We start with a nanobody of 126 residues that sits against a mostly helical surface, reaching it through CDR2, CDR3 and a little of its framework. The target is a Spo0E family sporulation regulatory protein-aspartic acid phosphatase from Senegalia massiliensis.

Here is the target: MFLNYKMKSLLIVEGVKMKINEKINIFRDELNYLISINANYYEIYKLSIYIDSLILEYYREIKKNKSS

And here is the starting design: QVQLVESGGGPVEAGGSLRLSCAASGRTSDIALFAWFRQAPGKEREFLSVLFWPSGRPSIADSVKGRFTMSRDPAKITVYLQMNGLKPEDTAVYYCAALDWDNIGDIDWENAKYDWGQGTQVTVSS

In silico complex, binder last:
């Protein structure tokens, strides 16, 4: 299901939602920390999958901005 | 189930400071992160900060960066929101939220399945 237009609509209401690229950076920093301490594989796996989904959503947002 | 209890809200004059606390109890071993949100009357809920439990590193929303900080006491499973330089526009109900590892997934964290506290009122007078 495409929620990309809802994401663009919410960008008009700036300051109430975190941008996708900011989320990617924040979650990636935590993933790197978990890897550095040899944390539980389940935790590393969950962050890895979530970060992948954020990256895909970010690319969808970029493509939608270029539609014509 | 995780139960969250916020405290530390109340009236404060503009320019003042408050420290909010959020104590977690119940099944706390699976908490991945805590977050602070606020909601002013007639407005959408606004994200303020997040803290990942393993690292204890916070991230603060741009709108309050420099004035608000987030921290924790790992022994008490408690997170704090330190609010400085308070302004009347900071008046809101402040909510603590916790997200367990099972609920990290494909949804936006703003729409994630958080456990929520009941909220604490902060009222900033001029």
């Amino acid at each position: 299901m495409f929620l990309n237009y809802k994401m663009k609509s919410l960008l008009i209401v700036e300051g109430v939602k975190m941008k996708i690229n900011e989320k990617i950076n924040i979650f990636r920093d935590e993933l790197n920390y978990l890897i550095s301490i040899n944390a539980n594989y389940y935790e590393i796996y969950k962050l890895s999958i979530y970060i992948d989904s954020l990256i895909l959503e970010y690319y969808r947002e970029i493509k939608k901005n270029k539609s014509s | 189930q995780v139960q969250l209890v916020e405290s530390g809200g109340g009236p404060v004059e503009a320019g003042g400071s408050l420290r909010l606390s959020c104590a977690a109890s119940g099944r706390t071993s699976d908490i991945a992160l805590f977050a602070w949100f606020r909601q002013a009357p007639g407005k959408e809920r606004e994200f303020l900060s997040v803290l990942f439990w393993p690292s204890g590193r916070p991230s603060i929303a741009d709108s309050v960066k420099g004035r608000f900080t987030m921290s924790r006491d790992p022994a008490k499973i408690t997170v704090y929101l330190q609010m400085n330089g308070l302004k009347p526009e900071d008046t809101a109900v402040y909510y603590c939220a916790a997200l367990d590892w099972d609920n990290i997934g494909d949804i936006d964290w703003e729409n994630a399945k958080y456990d929520w506290g009941q909220g604490t009122q902060v009222t900033v007078s001029s």

Every structure is modelled, and every verdict on binding is a prediction from that model, not a measurement. Residues are numbered sequentially along each chain, not by an antibody scheme.

In CDR2, F52 lies against target I26, F27 and E30, P54 meets target Y33 and L34, and S55 hydrogen-bonds to target E30. In CDR3, W101 rests on target Y42, E43 and L47, I104 on target K46 and Y50, and W109 on target M18, K23 and F27. This is our working design, and all swaps are on the binder.

The first design, with P54R, S55T and E110R, gives a loss in predicted affinity. R54 trades proline's contacts with target Y33 and L34 for a salt bridge to target E43, and T55 keeps a hydrogen bond to target E30 but loses the backbone one. R110 gives up the glutamate's hold on target K17, M18 and K23, plausibly because those lysines repel it. The binder shifts, and we keep the start.

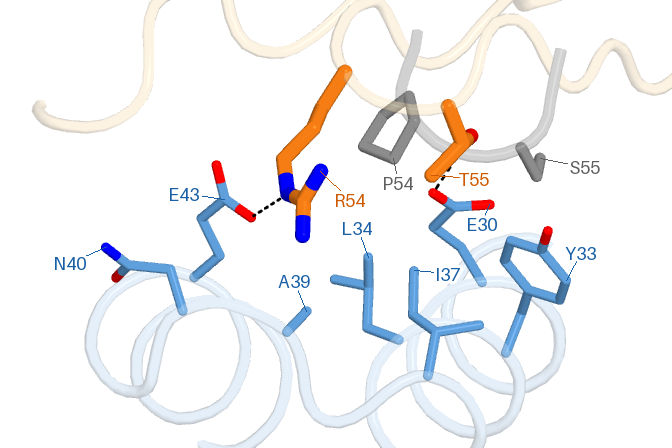
S55T and P54R near target E30, Y33, L34 and E43, with old side chains gray, new ones orange and target residues blue. Here and below, any dashes link polar atoms that lie close in one sampled model; the text counts only contacts that most of the models share.

Applied to the working design, S59N, I104V and D106F are predicted to disfavor binding. N59 still meets target I26, V104 keeps its contacts with target K46 and Y50, and position 106 only grazes that tyrosine either way. The contacts don't explain this loss.

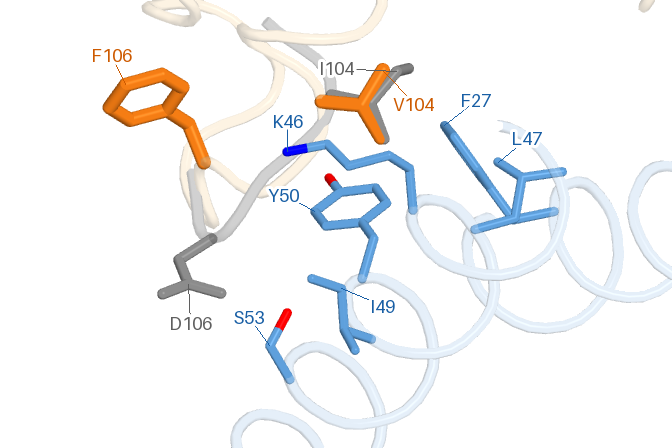
I104V and D106F near target F27, K46, L47 and Y50.

Under S55K and D102E, predicted affinity moves sharply downward. S55 has hydrogen bonds to target E30, and D102 to target Y42 and K46, but with the swaps the binder cannot be placed reliably. Lysine beside an acid sounds attractive, yet these bonds may need short side chains.

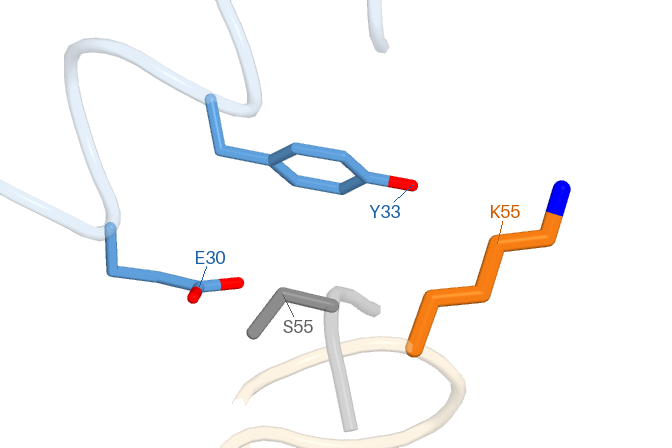
S55K laid onto the working design's pose, beside target E30 and Y33.

The design with L33Y, G105L and W109S shows a large predicted loss. Serine removes the ring that covers target M18, K23 and F27, while the other swaps add bulk where the binder skims target F27 and Y50. No dependable pose emerges, and we cannot separate the three effects.

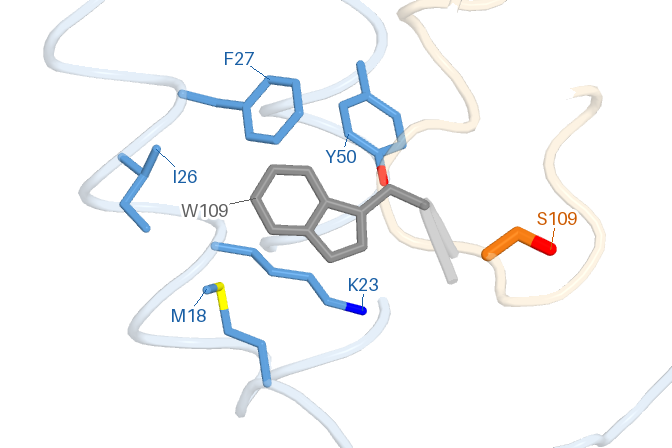
W109S laid onto the working design's pose, near target M18, K23 and F27.

Pairing S55T with G105S strongly disfavors binding in the model. Threonine adds a methyl group beside target E30, and serine adds a side chain near target Y50. These are small changes, yet the pose becomes uncertain. Perhaps space is tight, or the loop needs a backbone shape that glycine adopts most easily.

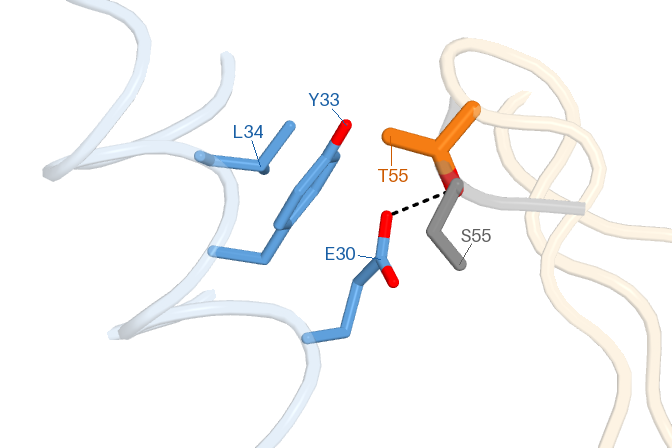
S55T beside target E30, Y33 and L34.

With F52L and R57S, computed affinity falls steeply. Leucine replaces the ring lying across target I26, F27 and E30, whereas the arginine only brushes target D29 and Y33. Lost packing at 52 is the natural suspect, though there is no trustworthy pose to check.

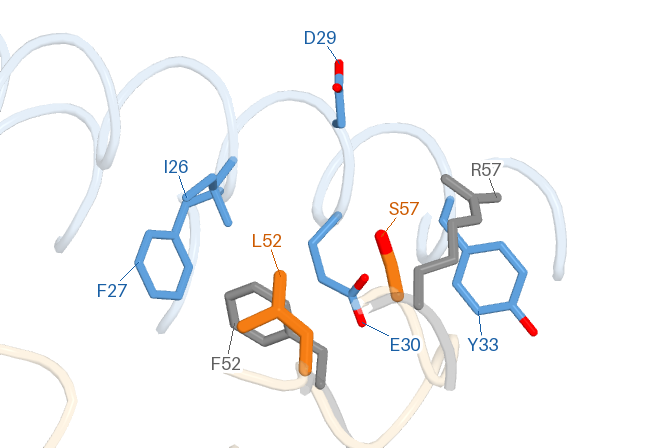
F52L and R57S near target I26, F27, D29, E30 and Y33.

Next come F52Y, S59Y and G105F, and the prediction is a large loss of affinity. All three enlarge the binder's surface, adding a hydroxyl at 52 and rings near target I26 and Y50. Crowding is a reasonable guess, but the model settles on no clear arrangement.

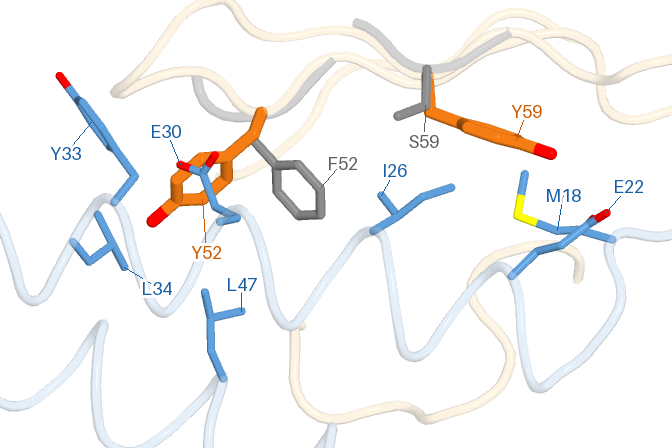
F52Y and S59Y laid onto the working design's pose, near target E22, I26 and E30.

Introducing F52R, G105W and D108Q is expected to disfavor binding heavily. Arginine brings charge to the hydrophobic patch at target I26 and F27, tryptophan replaces the smallest residue, and glutamine removes a negative charge near target K23. Any of these could matter, and the new contacts are unresolved.

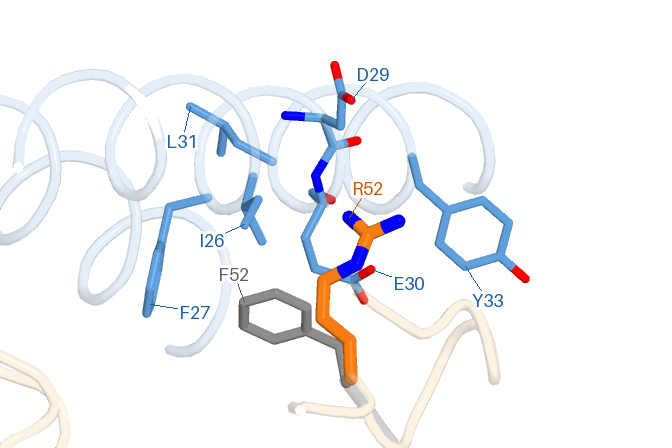
F52R laid onto the working design's pose, near target I26, F27 and E30.

Under S55F, I104W and G105P, modelled affinity drops a long way. Phenylalanine has no hydroxyl to offer target E30, tryptophan needs more room than isoleucine against target K46 and Y50, and proline constrains the loop. That is chemical reasoning only, since the binder finds no convincing placement.

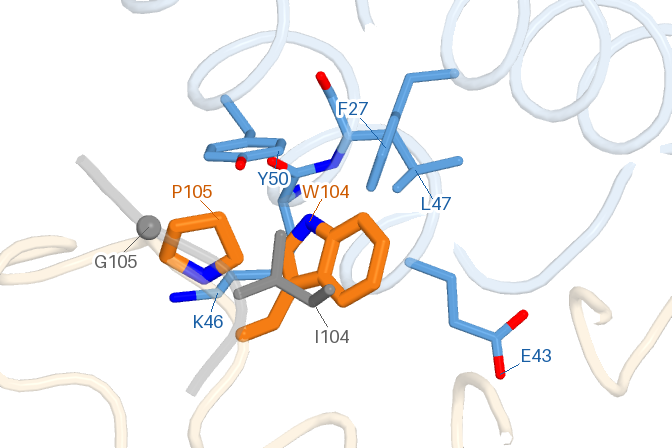
I104W and G105P laid onto the working design's pose, near target F27, K46, L47 and Y50.

The design carrying F52L, P54L and D108P comes out with a large predicted loss. It alters two CDR2 residues that together cover target I26, F27, Y33 and L34, and it changes backbone freedom in both loops. The pose is again unreliable, and we are still working from the start.

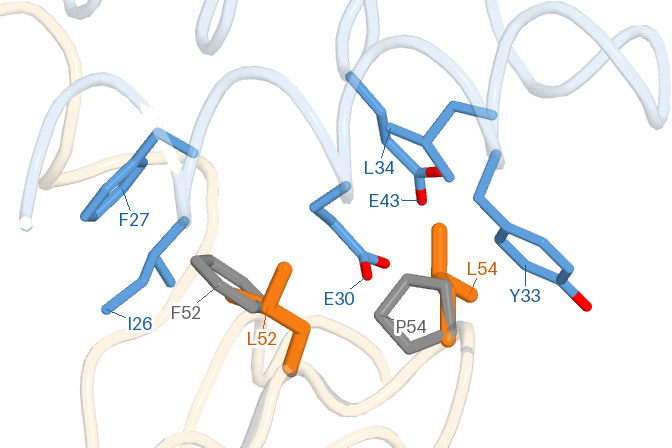
F52L and P54L laid onto the working design's pose, near target I26, F27, Y33 and L34.

Applied together, A32L, R57S and W101F are predicted to favor binding. In CDR1, L32 reaches target L47, where alanine has no steady contact. F101 keeps the tryptophan's contacts with target E43 and L47 and exchanges target Y42 for L34, while S57 stays clear of the target. Binder P54 gains a backbone hydrogen bond to target Y33, and binder D102 loses one to target K46. A better hydrophobic fit around the two target leucines may explain the gain, though no swap is isolated. This becomes the working design.

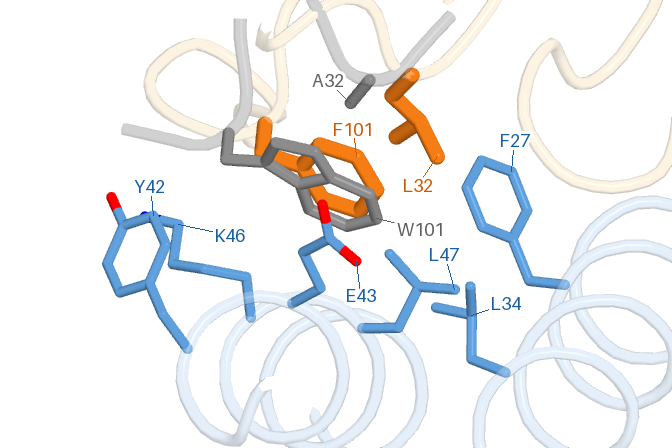
W101F and A32L near target L34, Y42, E43 and L47.

Under F52M and W109S, predicted affinity moves upward. Flexible, hydrophobic methionine covers target I26, F27 and E30 as the ring does, while S109 lets go of target M18, K23 and F27. The binder shifts, so that its L33 meets target F27, its G105 makes a backbone hydrogen bond to target Y50, and its D106 forms a salt bridge with target K23. In exchange, D106 loses its backbone bond to target Y50, and binder I107 leaves target K23 and L54.

Notice that W109S also appears in an earlier large loss, with different companions. Here, removing the ring may let CDR3 resettle. We carry both swaps forward.

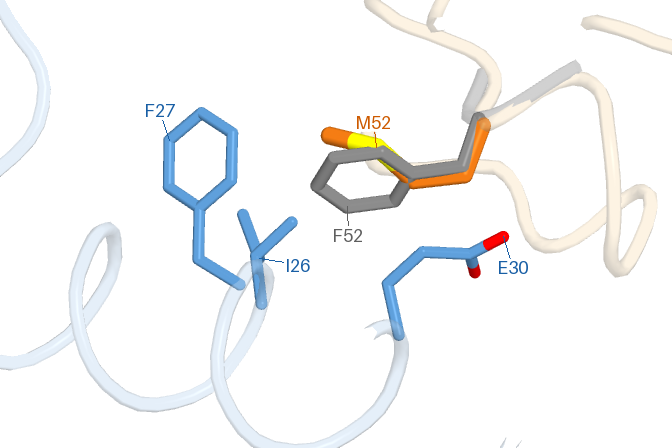
F52M against target I26, F27 and E30.

The design with P54V and I104L brings a large loss in computed affinity. V54 still touches target Y33 and L34 but loses target E30 and the backbone bond to Y33. L104 keeps target L47 and Y50 but loses target F27 and K46. The pose shifts, breaking the bridge from binder D106 to target K23. Both replacements are hydrophobic, so shape seems to matter too.

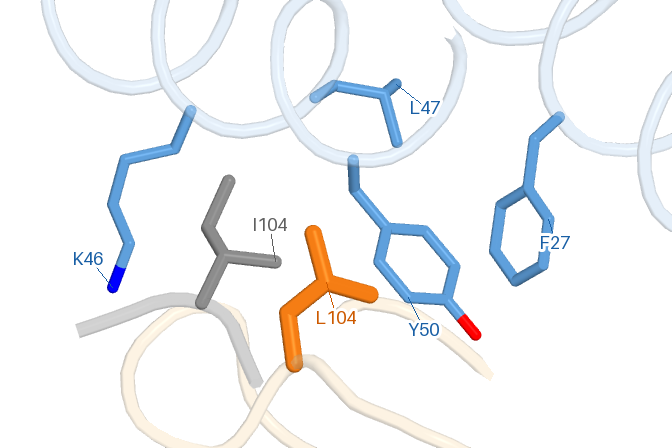
I104L among target F27, K46, L47 and Y50.

Put into the working design, P54Y and D102I strongly disfavor predicted binding. Y54 reaches further than proline, to target I37 and E43, and I102 trades a hydrogen bond with target Y42 for a backbone bond to target K46. But the binder moves, and its G105, D106 and I107 lose their links to target Y50, K23 and M18 respectively. Local gains apparently fail to pay for a loosened CDR3.

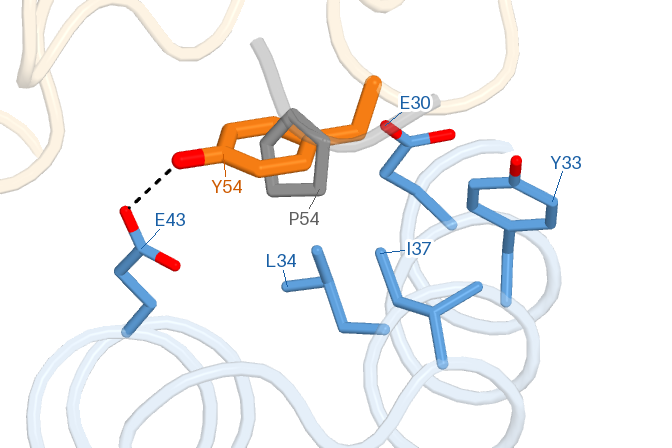
P54Y near target E30, Y33, L34, I37 and E43.

With F101I, D106I and D108N, expected affinity moves far downward. Position 101 leaves target L34 and E43 for target K46. Both aspartates form salt bridges in the patch made by target K17 and K23, and their neutral replacements hold nothing steadily. The pose is different altogether, which suggests that the acids, the ring or both anchor it.

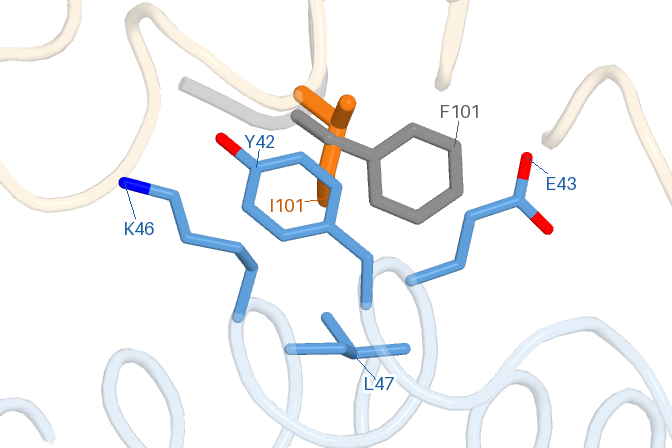
F101I near target Y42, E43, K46 and L47, with the old binder laid onto the new pose.

Swapping in D106S and I107S yields a large predicted loss. S106 gives up the salt bridges to target K17 and K23, and S107 the packing against target M18 and F27. As the binder shifts, contacts with target Y33, L47 and Y50 go too. Serine offers neither charge nor much hydrophobic surface, and this stretch probably needs at least one.

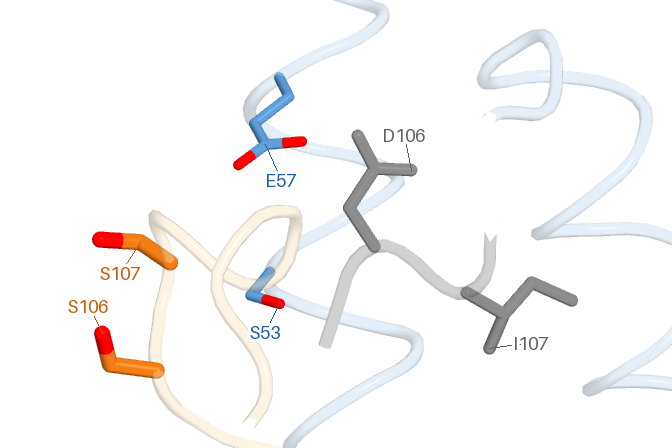
I107S and D106S with target S53 and E57, the old binder laid onto the new pose.

Applied to the working design, M52F, P54K and K113Y favor binding in the model. The restored F52 covers the same target I26, F27 and E30, and position 113 makes no steady contact before or after. K54 keeps the backbone bond to target Y33 and the contact with target L34, and adds a salt bridge to target E43. Binder D102 regains its backbone bond to target K46, while the binder loses L33's contact with target F27, S55's backbone bond to target E30 and I107's contact with target M18.

The new bridge may help, but R54 makes it too in a design that fares worse, so it is no guarantee. We keep all three swaps.

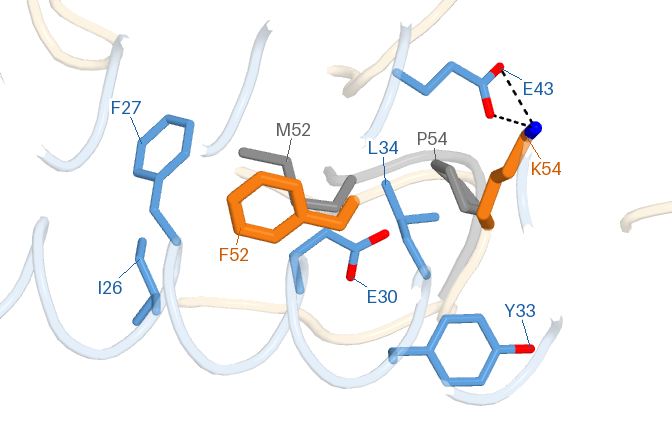
P54K and M52F near target I26, F27, E30, Y33, L34 and E43.

That design is the best overall, predicted to bind far better than the start. It carries A32L, P54K, R57S, W101F, W109S and K113Y.

Here is its sequence: QVQLVESGGGPVEAGGSLRLSCAASGRTSDILLFAWFRQAPGKEREFLSVLFWKSGSPSIADSVKGRFTMSRDPAKITVYLQMNGLKPEDTAVYYCAALDFDNIGDIDSENAYYDWGQGTQVTVSS

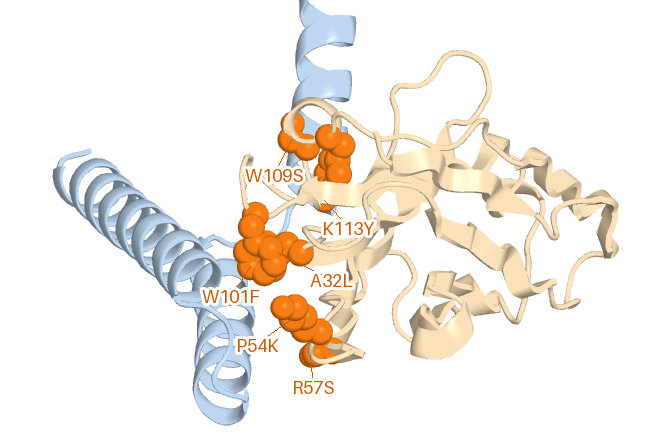
The final complex, with the target pale blue, the binder pale orange and side chains that differ from the start as orange spheres.

So what does this target want? The predictions favor a well-fitted hydrophobic center: binder F52 or M52 on target I26 and F27, binder L32 and F101 around target L47, and binder I104 and I107 against target F27. Around it they favor matched polar groups, with binder D106 and D108 facing target K17 and K23, binder K54 reaching target E43, and the short S55 and D102 bonding to target E30 and Y42.

They argue against neutralizing those CDR3 acids, enlarging S55, replacing G105, reshaping I104, or putting leucine, tyrosine or arginine at binder position 52. Each warning comes from swaps made in combination, so judge a new side chain by what happens to the whole interface.